# Antibody Fv design against a DUF4242 domain-containing protein

The target is a DUF4242 domain-containing protein from an Actinomycetes bacterium.

Target sequence (residues cited without a prefix): MPKFLIDRNFSKITEDELGEFAKNSKRMAIERFHDVVWHHSHVVIDPDGVVHTFCIYSAPDEARLRAHAAAFGGHQIDSIAIIAGDVDPDEIAV

Starting Fv (heavy chain H: and light chain L:, each numbered sequentially): VH: EVQLVESGGGLVQPGGSLRLSCAASGFTIRDNEMHWVRQAPGKGLEWVASILVSDDDPYYADSVKGRFTISADTSKNTAYLQMNSLRAEDTAVYYCARGEGAGEMDYWGQGTLVTVSS VL: DIQMTQSPSSLSASVGDRVTITCRASQSIINALAWYQQKPGKAPKLLIYSANFLHSGVPSRFSGSRSGTDFTLTISSLQPEDFATYYCQQTYSDTGTFGQGTKVEIK

The predicted pose of the binder on its target:
């Protein structure tokens, strides 16, 4: 399955509220969206206090990711991009 | 373009049955949650039922539980509402809507009128 | 069940006015709240989802906000086409419930 990077905009929510959405995201993937696999997310807070998450997921296509996102709610997807690969500095010779 | 077209409404006596259809085009209902919402004459919106089509996972309002059945046929891209044991208080315009997951309904049909009168 | 209490039930305003409509949830729904506009004889249209995100194609004069379990729809400068009934809906549970509606009349 392809891997995707998702920028989720939660607006100004609290850390506890983000935790609730994280639980819902996991629950939806396990219970309803079996082909949507959550690998990792980075939480980013901008200077205005807007919470973003940059999430790494596997799914068959973008449509399944958008359906999973809508099922747990509470955010806008600002972008979805296919992850073409990783560059690990430990694997780079100088 | 996304379109939803309801059909099957009409006049029915109390205790009767009707089957509503919601034909979808411009998207695949398999990837979506489908909803029925009703509005009695001069009244507000009342959510009736929903189904997560891919999982065949229906939910019902208490007022219709045991009497109404929501279903979907992905080969026809159509959702259905089977209404049994109809009562006068079921008189309403019935809307079909596409859910964006957690119940936000971004596209609605034009509605179909169901009149239950004795 | 989660009850949505919407107020006022109706209001009259002039073109150009700032209009606010409120909705209170009976328990925490975080930001899982949608706003709909319905014109007479028409199906509802989604305006705002997740409390404050504008649905595609909705004019920027519409905005939503949240304070705890209190939610507000604001129309910054009322236009003649904004004559309608507005509904909130909680989208937190699988059995989403609507507020009873607010009718906005143009003076």
């Amino acid at each position: 399955m392809p891997k995707f990077l998702i920028d989720r905009n939660f607006s100004k929510i609290t850390e506890d509220e983000l935790g609730e959405f994280a639980k819902n995201s996991k629950r939806m993937a396990i219970e309803r969206f079996h082909d949507v696999v959550w690998h990792h997310s980075h939480v980013v807070i901008d200077p205005d206090g807007v919470v973003h998450t940059f999430c790494i997921y596997s799914a068959p296509d973008e449509a399944r990711l958008r359906a999973h996102a809508a099922a747990f709610g509470g955010h806008q997807i600002d972008s979805i991009a296919i992850i073409a690969g990783d560059v690990d500095p430990d694997e780079i010779a100088v | 373009e996304v379109q939803l077209v309801e059909s099957g409404g009409g006049l029915v006596q109390p205790g009767g049955s009707l089957r509503l259809s919601c034909a979808a085009s411009g998207f695949t209902i398999r990837d979506n949650e489908m909803h029925w919402v009703r509005q009695a004459p001069g009244k507000g919106l009342e959510w009736v039922a929903s189904i997560l089509v891919s999982d065949d996972d229906p939910y019902y309002a208490d007022s219709v539980k045991g009497r109404f059945t929501i279903s979907a046929d992905t080969s026809k891209n159509t959702a259905y509402l089977q209404m049994n044991s109809l009562r006068a208080e079921d008189t309403a315009v019935y809307y079909c809507a596409r859910g964006e997951g957690a119940g936000e309904m971004d596209y609605w049909g034009q509605g179909t009128l169901v009149t239950v009168s004795s | 069940d989660i009850q949505m209490t919407q107020s006022p039930s109706s209001l009259s305003a002039s073109v150009g006015d700032r209009v606010t409509i409120t909705c209170r949830a009976s328990q925490s729904i975080i930001n899982a709240l949608a706003w709909y506009q319905q014109k007479p004889g028409k199906a509802p249209k989604l305006l705002i989802y997740s409390a404050n995100f504008l649905h595609s194609g909705v004019p920027s004069r519409f905005s939503g906000s949240r304070s705890g379990t209190d939610f507000t729809l604001t129309i910054s400068s009322l236009q003649p086409e904004d004559f309608a009934t507005y509904y909130c809906q909680q989208t937190y549970s699988d059995t989403g419930t609507f507020g009873q509606g607010t009718k906005v009349e143009i003076k």

Every structure and outcome here is a computed prediction, and none is a measurement.

Step 1. Put simply, with glycine in place of L:Asn31, the binder is predicted to hold the target about as tightly as before. In CDR-L1, the asparagine rests against Phe21 and Gly74 and hydrogen-bonds to the Gly74 backbone, whereas glycine only grazes Gly74. New contacts from L:Ala32 to Gly73 and L:Asn52 to Ser11 may offset this and other losses. The starting design remains the current lead.

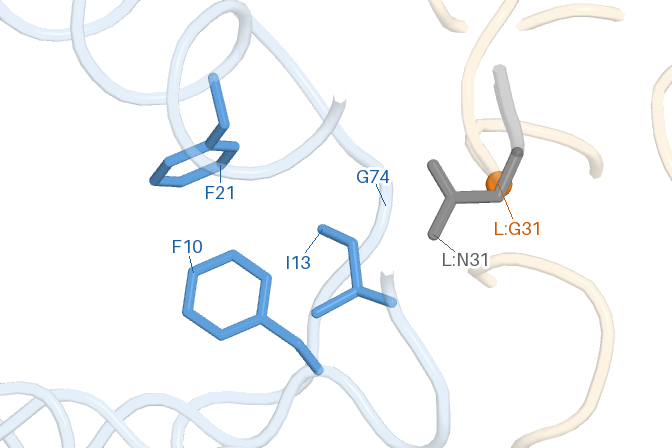
Glycine (orange) in place of L:Asn31 (gray), with target residues Phe10, Ile13, Phe21 and Gly74 in blue. Each close-up shows one of several predicted models, with close polar atoms joined by dashes; the description keeps to bonds found in a majority of the models.

Step 2. On a quick pass, tyrosine in place of H:Glu33 seems to help predicted binding. This CDR-H1 position gives up a salt bridge with Arg32 and instead lies against Ala71. Covering a small nonpolar patch of helix may be worth more than an ion pair that competes with water. This design becomes the current lead.

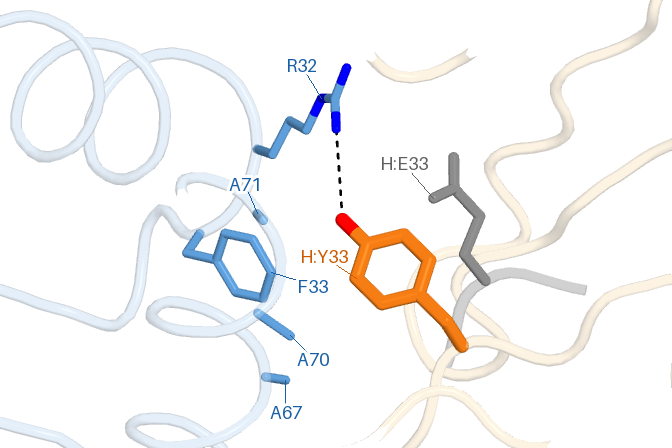
Tyrosine in place of H:Glu33, with Arg32, Ala67, Ala70 and Ala71.

Step 3. The predicted binding verdict on methionine in place of H:Gly101, threonine in place of H:Ala102 and tryptophan in place of L:Asn31: much worse. The original residues form backbone hydrogen bonds with Ala70, Phe10 and Gly74 and touch Gly73. The variant cannot be placed reliably on the target, so crowding by the larger side chains is only a guess. All three are dropped.

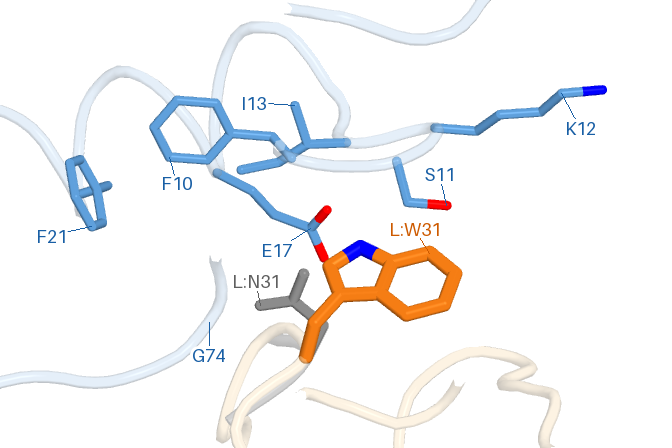
Tryptophan in place of L:Asn31, with Phe10, Ile13, Phe21 and Gly74.

Step 4. Aspartate in place of L:Ser50, versus the current lead: weaker predicted binding. The CDR-L2 serine fits against Gly74 and His75 and hydrogen-bonds to the His75 backbone. Aspartate touches only Gln76, and L:Asn31 and L:Tyr49 each lose a hydrogen bond. A carboxylate cannot donate a hydrogen bond as a hydroxyl can, which may explain the poorer fit. Serine stays.

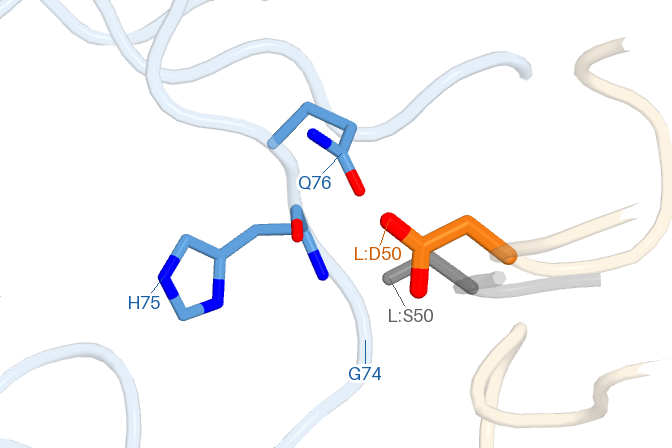
Aspartate in place of L:Ser50, with Gly74, His75 and Gln76.

Step 5. Put simply, aspartate in place of H:Gly101 and threonine in place of H:Ala102 are predicted to tighten binding. In CDR-H3, aspartate keeps the backbone bond to Ala70, adds a salt bridge with Arg66 and reaches Ile77. Threonine adds His75 to the existing Gly73 contact. Charge pairing and fuller packing are both plausible contributors, and neither is tested alone. The pair joins the current lead.

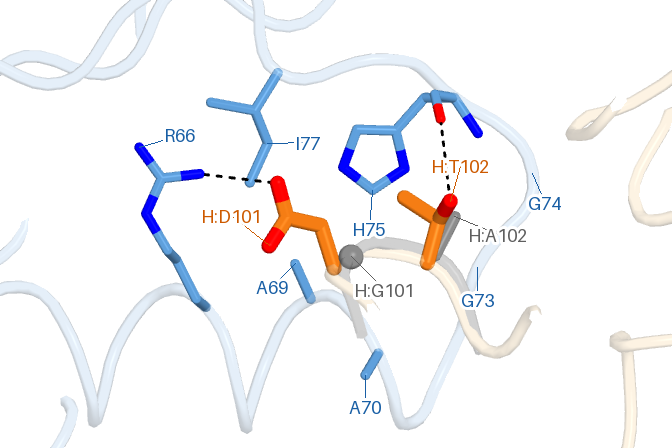
Aspartate in place of H:Gly101 and threonine in place of H:Ala102, with Arg66, Ala70, His75 and Ile77.

Step 6. At first look, phenylalanine in place of H:Tyr59 with glycine in place of L:Ser50 seems to hurt predicted binding. The CDR-H2 ring still leans on Arg32 but can no longer hydrogen-bond to it, while glycine loses hold of Gly74 and His75. Each substitution removes a hydroxyl, and either could be responsible. Neither is kept.

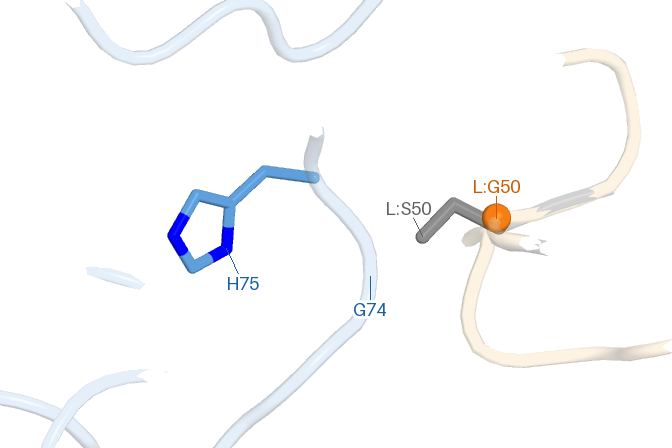
Glycine in place of L:Ser50, with Gly74 and His75.

Step 7. The predicted verdict on proline in place of H:Ser54 and leucine in place of H:Tyr59: binding worsens. These CDR-H2 positions lose their hydrogen bonds to Arg64 and Arg32, respectively, and neither replacement makes a lasting contact. Arg64 also switches its salt bridge from H:Asp55 to H:Asp31, which comes near the like-charged Asp61. The current lead is unchanged.

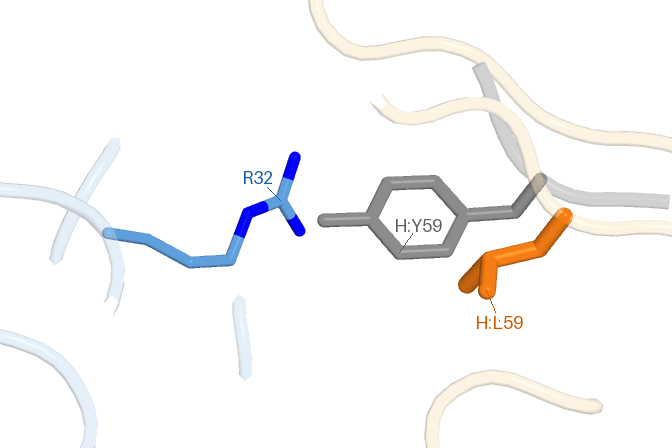
Leucine in place of H:Tyr59, with Arg32.

Step 8. Tyrosine in place of H:Asn32, aspartate in place of H:Glu100 and leucine in place of L:Ile30, versus the current lead: about equivalent in predicted binding. H:32 stays off the target, and either acid at H:100 only brushes Ala70. Leucine keeps Glu20 and exchanges Glu17 for Phe21, apparently an even trade. The set is not adopted.

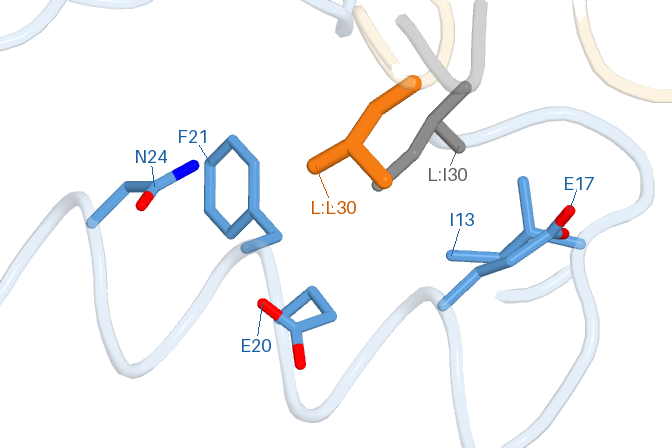
Leucine in place of L:Ile30, with Glu17, Glu20 and Phe21.

Step 9. Put simply, tyrosine in place of L:Phe53 is predicted to loosen binding. The CDR-L2 phenylalanine lies across the strand residues Asn9, Ser11 and Gln76. Tyrosine gains a hydrogen bond to Asn9 but keeps its packing only with Gln76, while L:Tyr49 loses its bond to Gln76 and L:Ser50 leaves Gly74. Accommodating the hydroxyl may cost more than its bond returns. Phenylalanine stays.

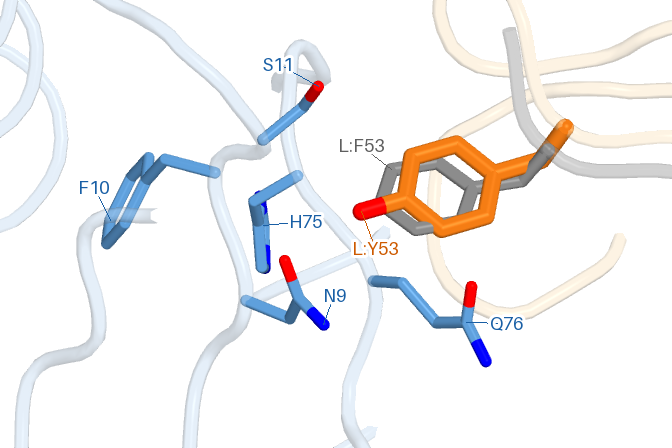
Tyrosine in place of L:Phe53, with Asn9, Ser11 and Gln76.

Step 10. On a quick pass, lysine in place of L:Gly96 seems to help predicted binding. The CDR-L3 glycine has no regular contact, and lysine merely skims Ala70, too little to explain the gain. An effect on loop shape is possible but unproven. Lysine enters the current lead.

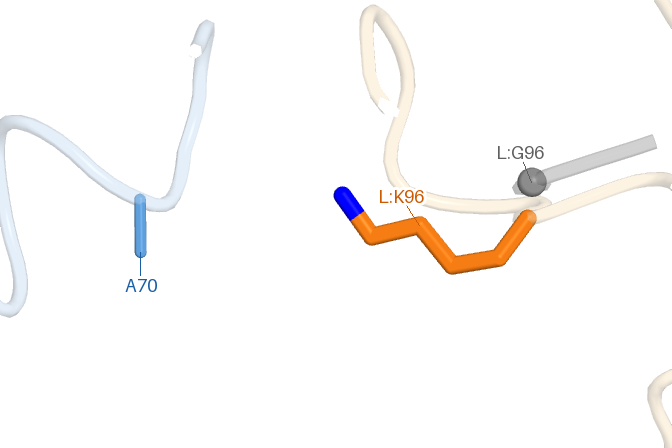
Lysine in place of L:Gly96, with Ala70.

Step 11. The predicted binding verdict on aspartate in place of H:Glu100, leucine in place of L:Ile30 and proline in place of L:Thr95: worsened. Contacts at all three positions are unchanged, but H:Tyr33 loses a hydrogen bond to Arg32 and H:Asp101 leaves Ile77. The first two substitutions belong to the neutral set in step 8, so proline's constraint on CDR-L3 is a suspect, though it is not isolated. None is carried forward.

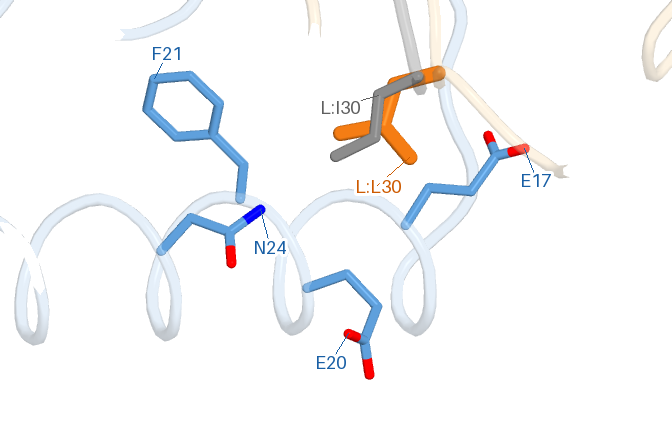
Leucine in place of L:Ile30, with Glu17 and Phe21.

Step 12. Tyrosine in place of H:Leu52 and isoleucine in place of H:Thr102, versus the current lead: far weaker predicted binding. Both keep their contacts and add more, tyrosine with Ala67 and Arg64, isoleucine with Ile77. However, three hydrogen bonds disappear: H:Tyr33 to Arg32, H:Ser54 to Arg64 and H:Asp101 to the Ala70 backbone. The added bulk may push the heavy-chain loops out of position. Both are dropped.

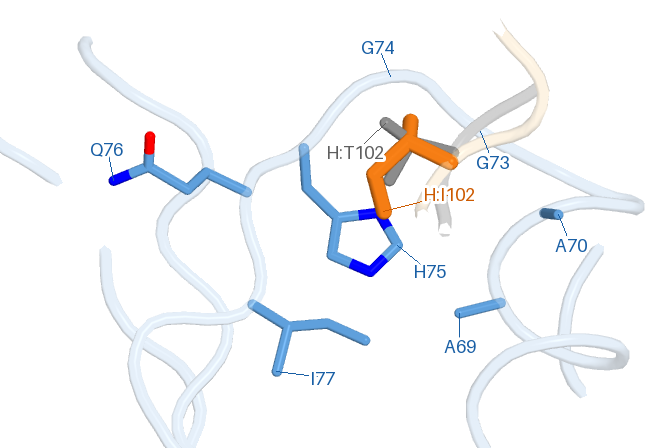
Isoleucine in place of H:Thr102, with Gly73, His75 and Ile77.

Step 13. Put simply, glycine in place of L:Tyr49 and arginine in place of L:Phe53 leave predicted binding about where it is. Removing the framework tyrosine costs a hydrogen bond and packing with Gln76. Arginine supplies both, though it gives up the ring's contacts with Asn9 and Ser11. One substitution may be covering for the other. The current lead stands.

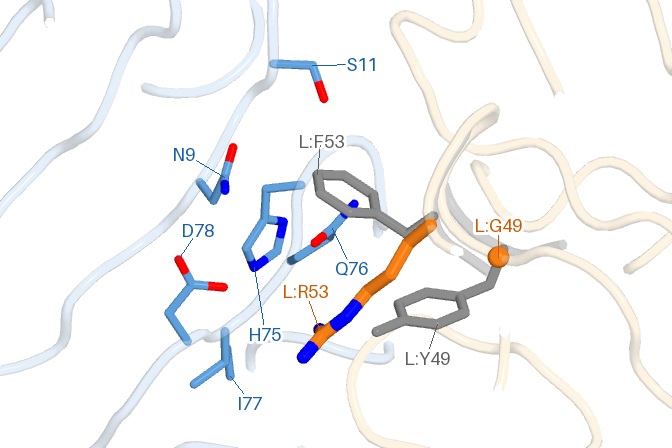
Arginine in place of L:Phe53 and glycine in place of L:Tyr49, with Asn9, Ser11 and Gln76.

Step 14. At first look, isoleucine in place of H:Leu52, glutamine in place of H:Glu100 and glutamate in place of H:Asp101 seem to hurt predicted binding. Isoleucine adds Arg32 to the Phe33 contact, and H:100 remains marginal. Glutamate preserves the Arg66 salt bridge and Ala70 backbone bond but no longer nestles against Arg66 and Ile77. The shorter acid may fit better, although H:Tyr33 also loses its bond to Arg32. The set is discarded.

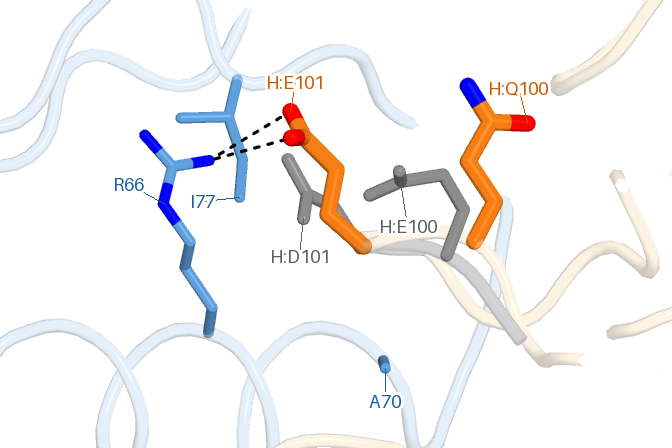
Glutamate in place of H:Asp101 and glutamine in place of H:Glu100, with Arg66, Ala70 and Ile77.

Step 15. The predicted binding verdict on serine in place of H:Arg30, tyrosine in place of H:Asn32, leucine in place of L:Ile30 and proline in place of L:Asn52: improved. Neither heavy-chain position engages the target. Leucine adds Glu20 to Glu17 and Phe21, and L:Tyr92 gains a hydrogen bond to Glu20, while proline loses the bond to Ser11. Better coverage of this helix may help, but leucine also appears in sets that bring no gain. All four join the current lead.

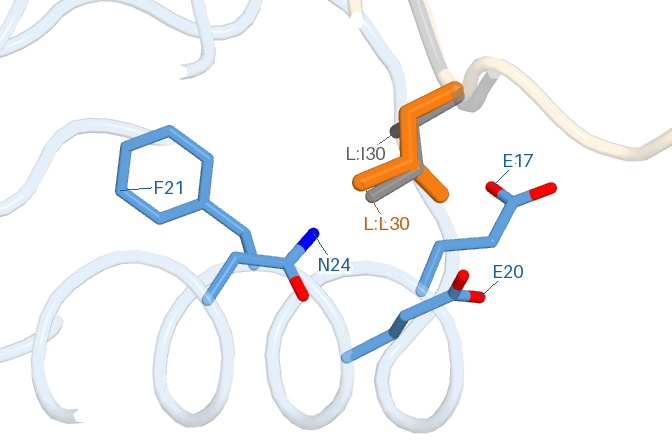
Leucine in place of L:Ile30, with Glu17, Glu20 and Phe21.

Step 16. Tyrosine in place of H:Thr102, arginine in place of L:Ser50, leucine in place of L:Pro52 and lysine in place of L:Thr91, versus the current lead: far weaker predicted binding. Tyrosine leaves Gly73 and His75 for Gln76. Arginine trades the His75 backbone bond for bonds to Asn9, Ser11 and Gln76. Leucine makes no stable contact, and L:91 gains a backbone bond to Gly73. Heavy-chain bonds to Arg32 and Arg64 break, suggesting that the larger residues shift the whole Fv. None is kept.

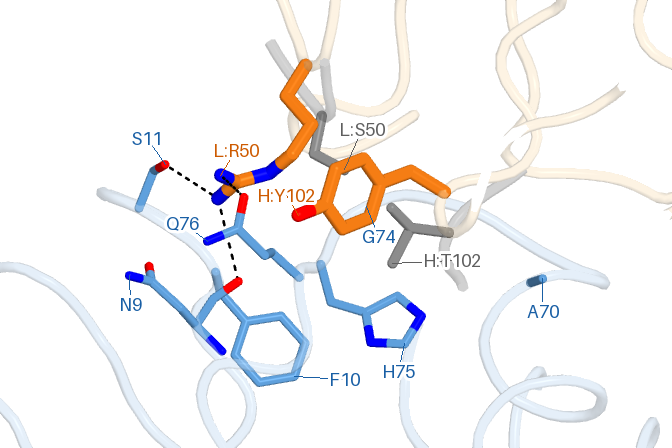
Arginine in place of L:Ser50 and tyrosine in place of H:Thr102, with Asn9, Ser11, His75 and Gln76.

Step 17. Put simply, alanine in place of H:Ser54, aspartate in place of H:Glu100 and alanine in place of H:Glu104 are predicted to tighten binding. H:54 loses its hydrogen bond to Arg64, H:100 still only brushes Ala70, and H:104 stays off the target. L:Asn31 gains a bond to Ser11, but H:Thr102 loses its packing and L:Tyr92 its bond to Glu20. The contacts do not explain the improvement. All three enter the current lead.

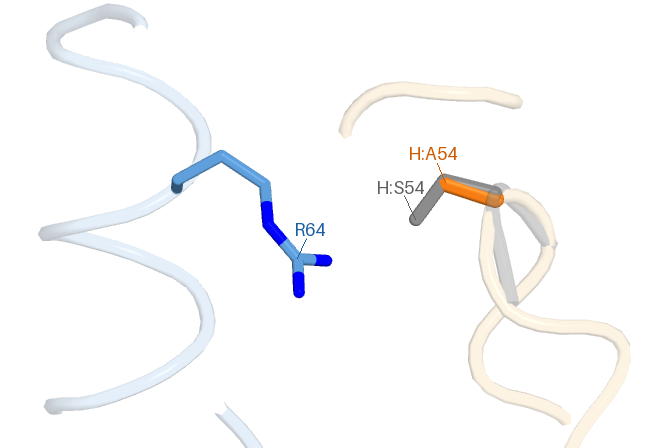
Alanine in place of H:Ser54, with Arg64.

Step 18. On a quick pass, phenylalanine in place of H:Tyr33, arginine in place of L:Asn31 and threonine in place of L:Tyr92 seem to hurt predicted binding. Removing the tyrosines costs hydrogen bonds to Arg32 and Asn24. Arginine reaches Ile13 and the Lys12 backbone but gives up the bond to Ser11. The lost polar contacts may outweigh the new ones, though no single cause is isolated. The current lead stands.

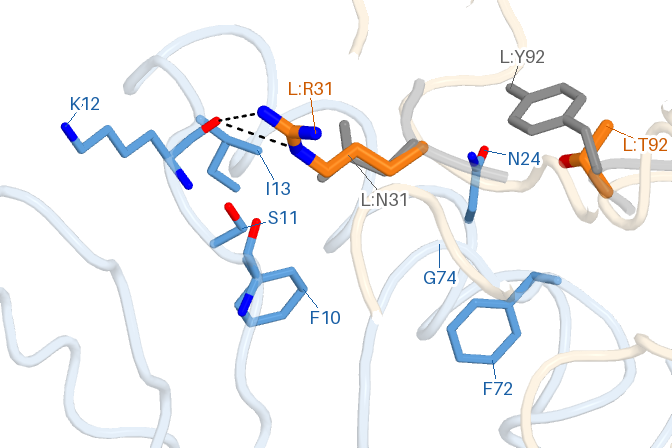
Arginine in place of L:Asn31 and threonine in place of L:Tyr92, with Ser11, Lys12, Ile13 and Asn24.

The best design overall comes from step 17 and carries the substitutions of steps 2, 5, 10, 15 and 17. It is predicted to bind far better than the start, with a confidently modelled interface.

Final Fv: VH: EVQLVESGGGLVQPGGSLRLSCAASGFTISDYYMHWVRQAPGKGLEWVASILVADDDPYYADSVKGRFTISADTSKNTAYLQMNSLRAEDTAVYYCARGDDTGAMDYWGQGTLVTVSS VL: DIQMTQSPSSLSASVGDRVTITCRASQSILNALAWYQQKPGKAPKLLIYSAPFLHSGVPSRFSGSRSGTDFTLTISSLQPEDFATYYCQQTYSDTKTFGQGTKVEIK

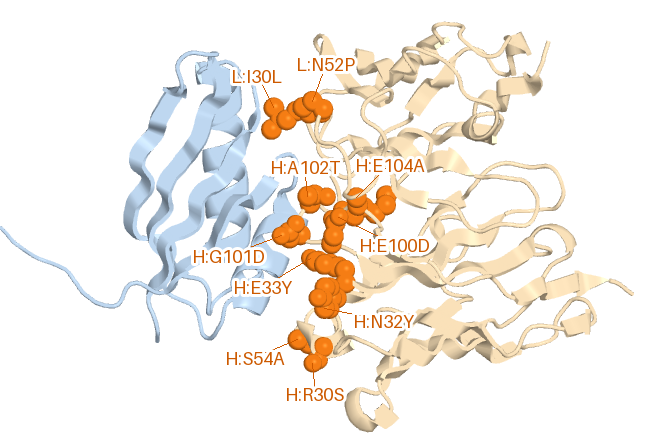
The final complex, with the target in pale blue, the binder in pale orange and side chains that differ from the start as orange spheres.

For this target, the predictions favor acids facing its arginines: H:Asp101 at Arg66, H:Asp55 at Arg64, and H:Asp57 and L:Asp94 at Arg32. At H:33 they prefer tyrosine to glutamate, and in the final model it covers Ala70 and joins H:Tyr59 in hydrogen-bonding to Arg32. H:Leu52 supplies an aliphatic contact with Phe33.

On the light chain, they favor a small hydroxyl at L:50 against Gly74 and His75, phenylalanine over tyrosine at L:53, and a hydrogen-bond partner for Gln76. An aliphatic L:30 covers Glu17, Glu20 and Phe21, while L:Arg66 pairs with Glu17 and L:Tyr92 bonds to Asn24. L:Asn31 bonds to Ser11 and the Phe10 backbone, though glycine is tolerated there in the starting design. Lysine is favored at L:96 for reasons the contacts leave open.

The predictions argue against aspartate at L:50 and, less certainly because the substitutions come in groups, against removing the tyrosines at H:33, H:59 and L:92. Above all, they discourage adding bulk at several positions around the Ala70 to His75 stretch at once, where new contacts can come at the expense of established hydrogen bonds.